Reshaping a minibinder against a Proteus fimbrial protein

A phenylalanine on a strand of this fimbrial protein from Proteus lies where a strand and a helix of a 63-residue minibinder both meet the target.

Target sequence: MTGVAIKTKPVLARPAKEGEIITTIIKGEGVETVSEPAKEGDWVVQNICPETGNEEILVRKNKFIQRYSETDKNKIKINITSYPDNYQPFIPKGIEMNYFIVPESTPAFAMKAPWGELQRFQSGDAIVQSTTDSQDVYRIQKAAFECTYTILKPAKLAQ

Starting binder: MKKPKFKLVVKSKESPEEILKLYGFLFDMLHDSGNELEVEMKNYSKKEQKKFEKLLKKFLKKR

In silico complex, binder last:
């Protein structure tokens, strides 16, 4: 049985430079993903998650608009001494995500998305699916999920 | 233009029954929402592949 979670933690984000490639590095794991070259209007999103090393992710223009709202730094409390140059704070829109946690018995595996992206999973990772776009399915690394998401309904296999 | 398909590649270690046990949660999530999950079974015999297809159809019908 899938659970339901929402991303609640603010992020920092900046416009991506066209053609920019973002390598997502997770503290303690190494490279999680290497993006395709950024297109005009894409965003670089930095999670505020010391546990993962504040990883950065390239987010497509349309997905960024769907997932994040502008916010005022006075309206959020984040434990950062300063914002990096050209980054601004954003708050997740709170789109409900169906999720499972990859079971402990599951060997590492890869799944190819219909848009061609190869997504790699390990036991403990979250697999999430947007409730407003059922084709928007992706992996969130375990520590990243625990750090940035709030559980609304526990998954049957995850706790 | 085609129906969106996710693809899982499985290599030879697991029996058809074990594949469904290990990865059934993917089918639960994806098929409930109209996505398709295709399983490519590398190094499996045609007999094993047909067995998996039968097991998967049964699994999806029970849901």
């Amino acid at each position: 049985m899938t659970g339901v979670a929402i991303k609640t933690k603010p992020v920092l984000a900046r416009p991506a430079k066209e053609g920019e490639i973002i390598t997502t590095i997770i503290k303690g794991e190494g490279v999680e993903t290497v993006s395709e070259p950024a297109k005009e209007g894409d965003w670089v999103v930095q999670n505020i998650c010391p546990e993962t090393g504040n990883e950065e992710i390239l987010v497509r223009k349309n997905k960024f608009i769907q997932r994040y709202s502008e916010t005022d730094k006075n309206k959020i409390k984040i434990n950062i001494t300063s914002y990096p140059d050209n980054y601004q704070p954003f708050i997740p829109k709170g789109i409900e995500m169906n999720y499972f946690i990859v079971p402990e018995s599951t060997p590492a595996f890869a799944m190819k998305a219909p848009w061609g992206e190869l997504q790699r999973f390990q036991s403990g990772d979250a697999i999430v699916q947007s409730t407003t776009d059922s084709q928007d399915v992706y992996r969130i690394q375990k520590a990243a999920f625990e750090c940035t998401y709030t559980i609304l309904k526990p998954a049957k296999l995850a706790q | 233009m085609k129906k969106p398909k996710f693809k899982l590649v499985v290599k030879s270690k697991e029996s058809p029954e074990e594949i469904l046990k290990l990865y059934g949660f993917l089918f639960d999530m994806l098929h409930d929402s109209g996505n398709e999950l295709e399983v490519e079974m590398k190094n499996y015999s045609k007999k094993e592949q047909k067995k998996f297809e039968k097991l998967l159809k049964k699994f999806l019908k029970k849901r």

All structures and binding effects here are computed, and none has been measured. Each variant is built on and compared with the template, the best design so far. Changes are always to the binder, and they carry forward only when a variant becomes the template.

We begin with L22Q, at a helix leucine that rests on target P107. The predicted effect is positive, and this becomes the template. Glutamine keeps the proline contact, while binder V9 now meets target A110 and binder F25 meets target T106. A polar tip may suit this spot beside a target loop.

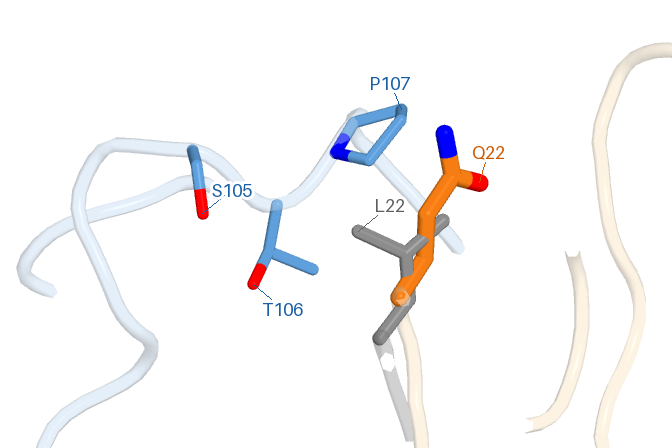
L22Q beside target S105, T106 and P107, with the old side chain gray, the new one orange and the target blue. In every panel, a dashed line is a polar contact in that particular model; the discussion ignores those that don't recur across predictions.

F6L+Y23F alters a strand ring lying against target M111, A113, P114 and V137, and a helix tyrosine touching target T106 and F109. The calculation strongly disfavors the pair and finds no reliable pose. Leucine may underfill the ring's space, though either change could be responsible.

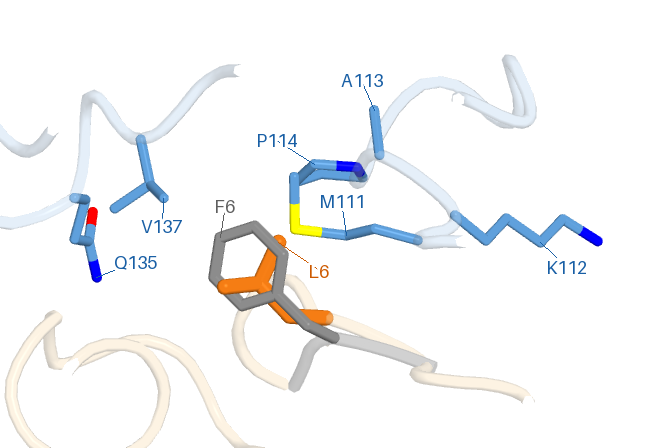
F6L near target M111, A113, P114 and V137.

K7D replaces a strand lysine whose backbone hydrogen-bonds to that of target K112. The predicted effect is negative. Aspartate only grazes the target strand, and binder P4 and F6 lose target P114. Its poor fit to strand geometry probably outweighs any attraction to K112.

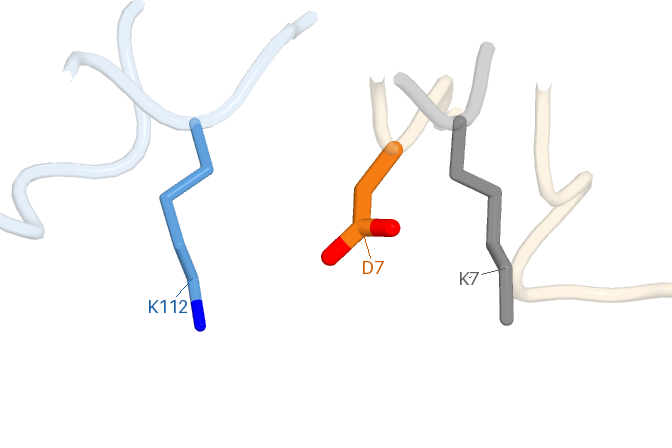
K7D opposite target K112.

S33I removes a helix hydroxyl that hydrogen-bonds to target Q129. It is predicted to be tolerated, with no real gain, so the template stays. Isoleucine rests on target T2 and Q129 and bonds to Q129 through its backbone, perhaps an even trade.

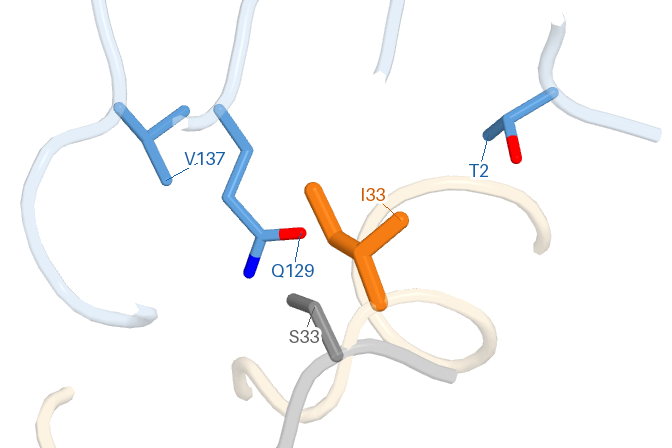
S33I with target T2, Q129 and V137.

In V9L+N35V, the original valine pairs with and leans on target A110, and the loop asparagine hydrogen-bonds to the backbone of target S134. This variant is disfavored by the calculation. L9 keeps the pairing without the packing, while V35 loses the bond and merely brushes target V137. Either loss could matter.

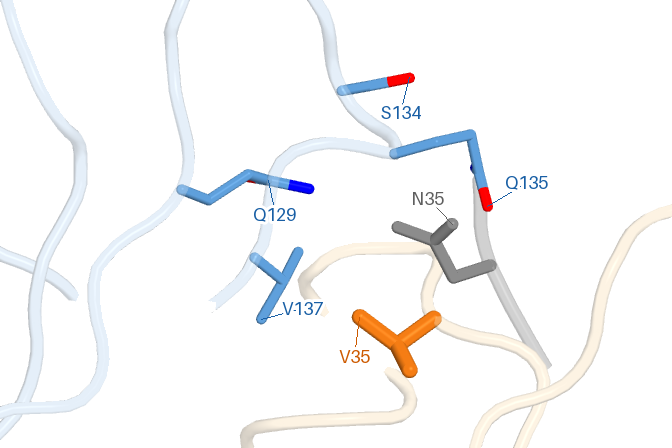
N35V near target Q129, S134 and V137.

F6R puts a charge in place of the ring on target M111, A113, P114 and V137. It is predicted to be damaging. The binder docks differently, with arginine skimming target A110, K112 and L118, which suggests that the nonpolar patch accommodates a charge poorly.

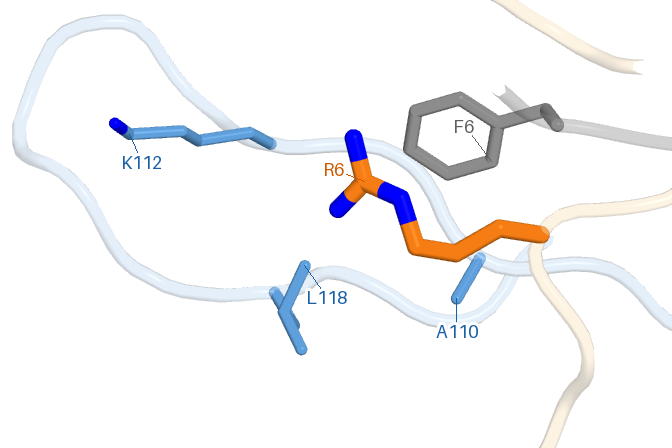
F6R in superimposed binders, with target A110, K112 and L118.

F6V+L37F shrinks that same phenylalanine and enlarges a second-strand leucine touching target M111. The predicted effect is strongly negative, and no dependable pose emerges. A ring added at 37 apparently cannot replace the one at 6, and may cause trouble of its own.

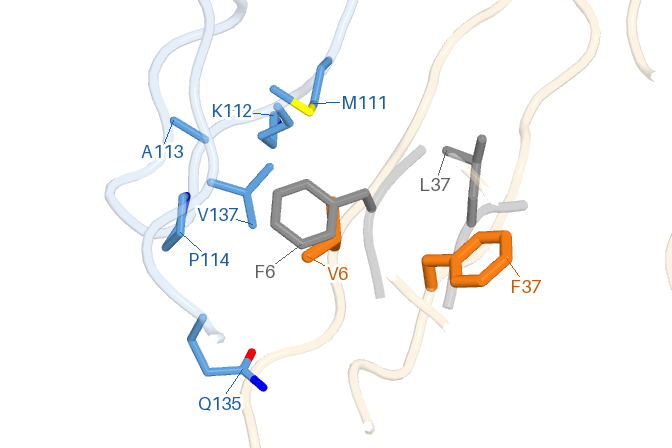
F6V+L37F around target M111, P114 and V137.

Y23I+M29K changes the tyrosine on target T106 and F109, along with a helix methionine on target T2, Y99, I127 and V128. The calculation heavily disfavors it and cannot place the binder with confidence. Losing a ring and burying a charge are both plausible causes.

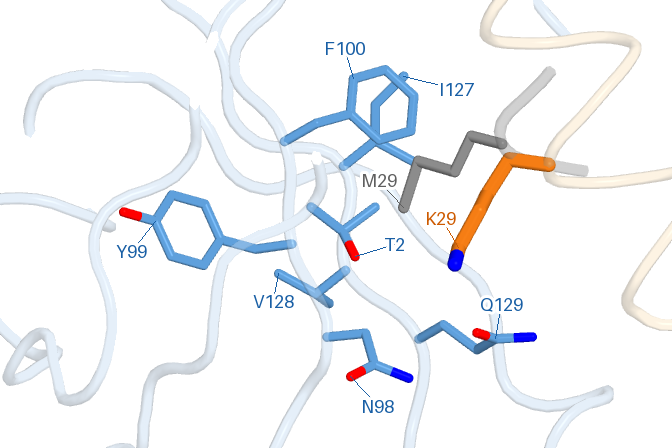
M29K among target T2, Y99, I127 and V128.

K5S+L8M acts on the first strand, where the lysine lightly brushes target K112, A113 and P114 and the leucine sits against target F109. The pair is predicted to be very damaging, leaving the pose uncertain. Flexible methionine may cover F109 less well, or serine may weaken the strand.

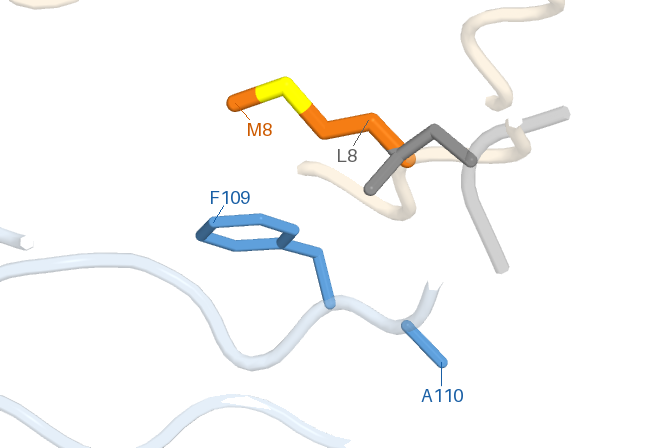
L8M beside target F109 and A110.

Q22T+Y23F alters helix neighbors, the glutamine on target P107 and the tyrosine on target T106 and F109. Here the predicted effect is negative. T22 retains P107 and F23 retains only F109, while binder V9 loses its pairing with target A110. The tyrosine hydroxyl may help seat the binder, but its role is not isolated.

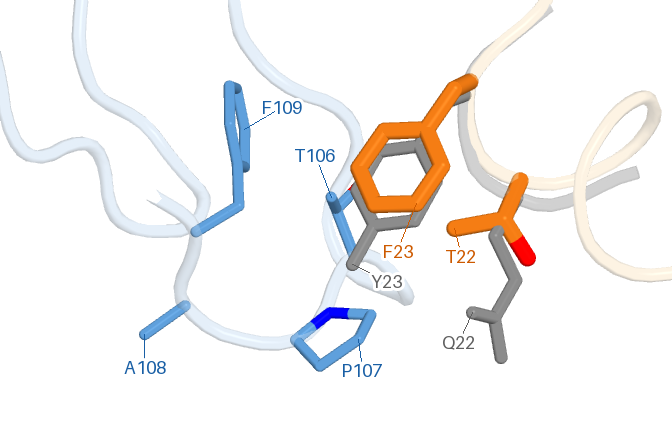
Q22T+Y23F along target T106, P107, A108 and F109.

L26I reshapes a helix leucine that spans target F109 and M111. The calculation disfavors it. Isoleucine reaches F109 but not M111, probably because it branches closer to the backbone. Side chains of equal size need not fill the same space.

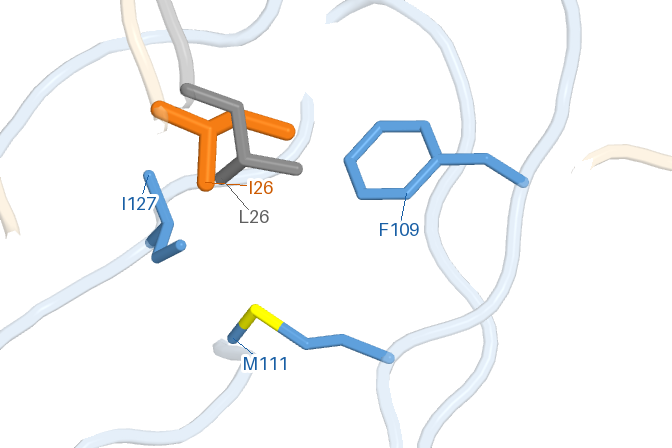
L26I facing target F109, M111 and I127.

L26I+M29P repeats that change and also replaces the methionine on target T2, Y99, I127 and V128. The predicted damage is large, with no trustworthy pose. Since L26I alone costs less, proline likely adds harm by interrupting the helix's backbone hydrogen bonds.

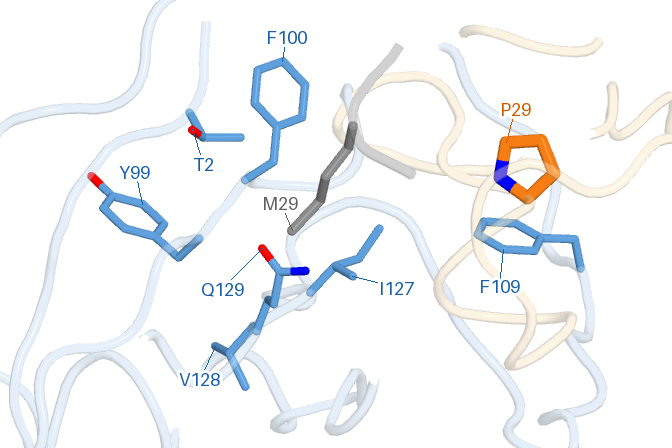
M29P overlaid on the template, near target T2, Y99, I127 and V128.

K5T+N35F replaces the lysine that skims target K112, A113 and P114, and the asparagine bonded to target S134. The pair is predicted to be advantageous and becomes the template. F35 lies against target F100, Q129 and V137, whereas T5 only grazes target Q135. The new ring's nonpolar packing is the likelier cause, although threonine also suits a strand and neither change is tested alone. The pose shifts too: binder F6 leaves target A113 and P114 for F109 and I127, and binder Y23 gains target P107.

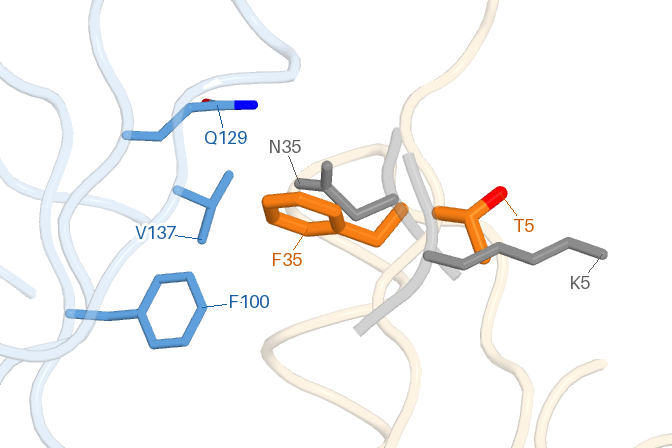
K5T+N35F in superimposed binders, with target F100, Q129 and V137.

On this template, V9S+L30M changes the valine paired with target A110 and a helix leucine on target F100. It is strongly disfavored by the calculation. Both contacts survive, so they do not explain the result. Serine's weaker preference for strands is one possibility.

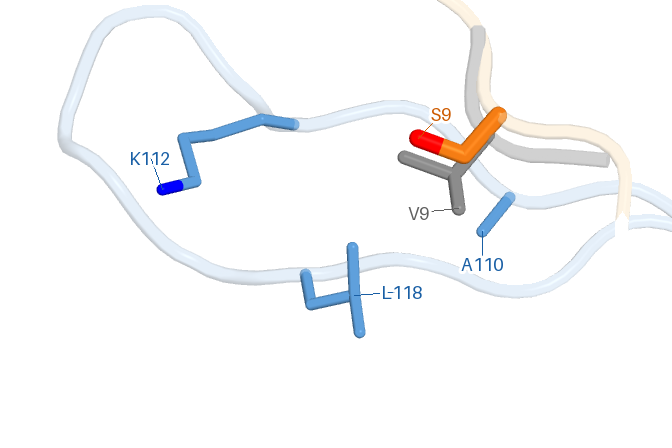
V9S near target A110, K112 and L118.

K2E+L26Q reverses a loop charge lying loosely by target S134 and Q135, and replaces the leucine now on target P103, T106 and F109. The predicted effect is sharply negative, and the binder has no clear placement. A polar amide in a largely nonpolar contact is the likelier cause, though K2E may contribute.

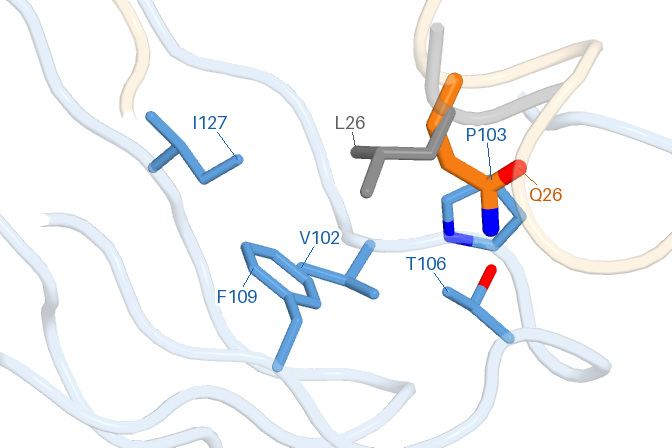
L26Q overlaid on the template, with target P103, T106 and F109.

H31Y+S33N changes a helix histidine with no lasting target contact and a serine that now only brushes target T2 and F100. The calculation favors it, and both changes join the template. N33 hydrogen-bonds to the backbone and side chain of T2 and rests on F100. Binder M29 gains target I101, while binder L30 loses F100. Y31 still has no steady partner, so asparagine's longer polar reach is the probable, though unseparated, source of the gain.

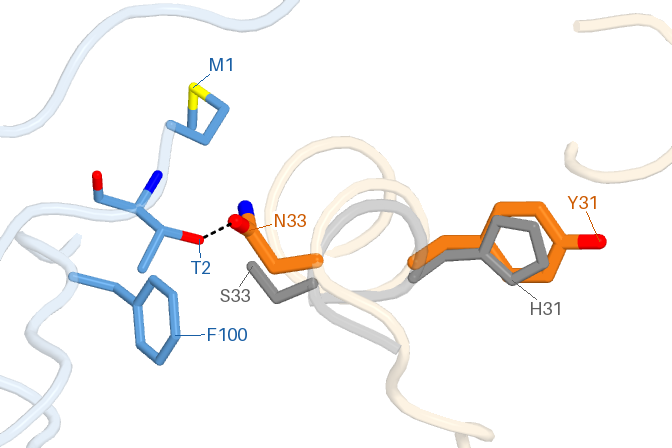
H31Y+S33N with target M1, T2 and F100.

F25D+K61A replaces a helix ring on target P103 and a second-helix lysine with no steady target contact. The predicted effect is neutral, and the template is unchanged. Aspartate still touches P103, suggesting that this pose does not need a ring there.

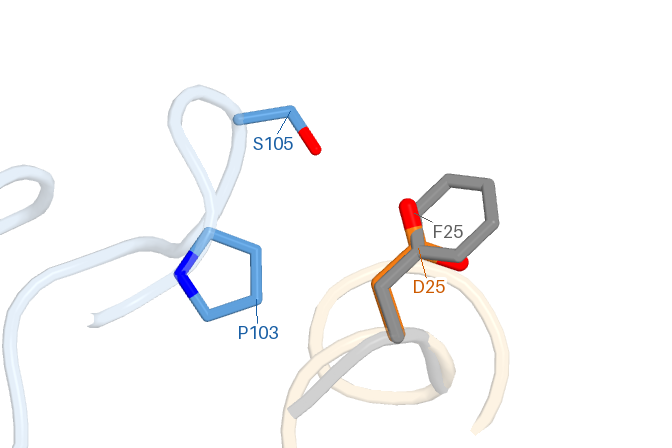
F25D beside target P103 and S105.

D32R reverses the charge of a helix aspartate that has no consistent partner on the target. It is predicted to be severely damaging, and no reliable pose remains. Contacts offer no explanation, though the aspartate might support the binder's fold or charge balance.

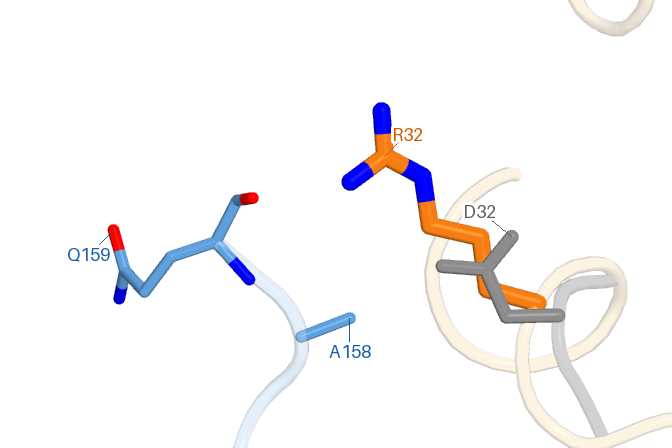
D32R with target A158 and Q159.

F6Q+F25Y changes the ring on target F109, M111, I127 and V137, and the ring on target P103. The calculation disfavors this by a wide margin. Y25 keeps P103, while Q6 bonds to the backbone of target K112 but retains only M111 from its old patch. The new hydrogen bond probably cannot repay the lost nonpolar packing.

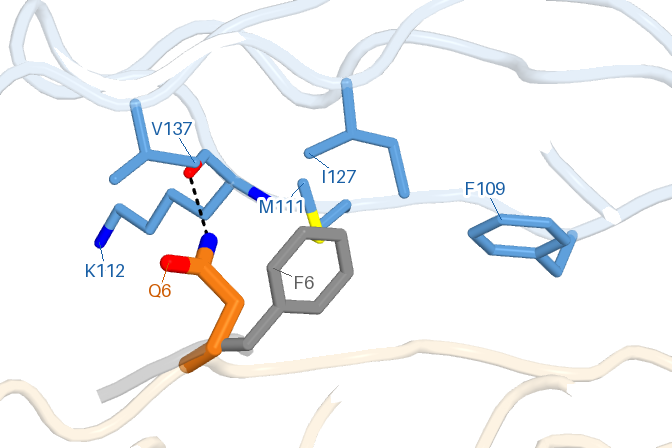
F6Q among target F109, M111, K112, I127 and V137.

The best design overall is K5T+L22Q+H31Y+S33N+N35F. The calculation favors it greatly over the start and models its interface with confidence.

Final binder: MKKPTFKLVVKSKESPEEILKQYGFLFDMLYDNGFELEVEMKNYSKKEQKKFEKLLKKFLKKR

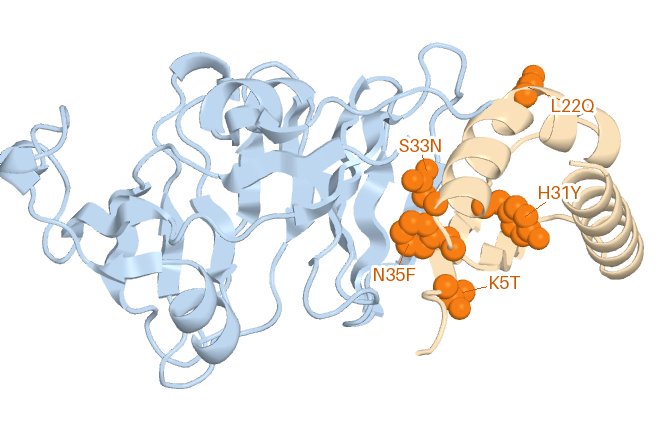
The final complex, with the target pale blue, the binder pale orange and side chains that differ from the start as orange spheres.

Against this target, the predictions favor a binder strand whose backbone at K7 and V9 pairs with target K112 and A110, flanked by well-fitted nonpolar side chains. They prefer phenylalanine at 6 for target F109, M111, I127 and V137, with leucines at 8 and 26 and tyrosine at 23 gathered around target F109. Another phenylalanine at 35 covers target F100, Q129 and V137, and methionine at 29 spans target F100, I101 and P103. Amides suit the target's loops, with glutamine at 22 on P107 and asparagine at 33 bonded to T2. Binder position 25 appears forgiving.

The predictions argue against arginine at 6, aspartate at 7, isoleucine at 26 and arginine at 32, each tested alone. Less directly, paired changes warn against smaller side chains at 6, polar ones at 9 or 26, and lysine or proline at 29.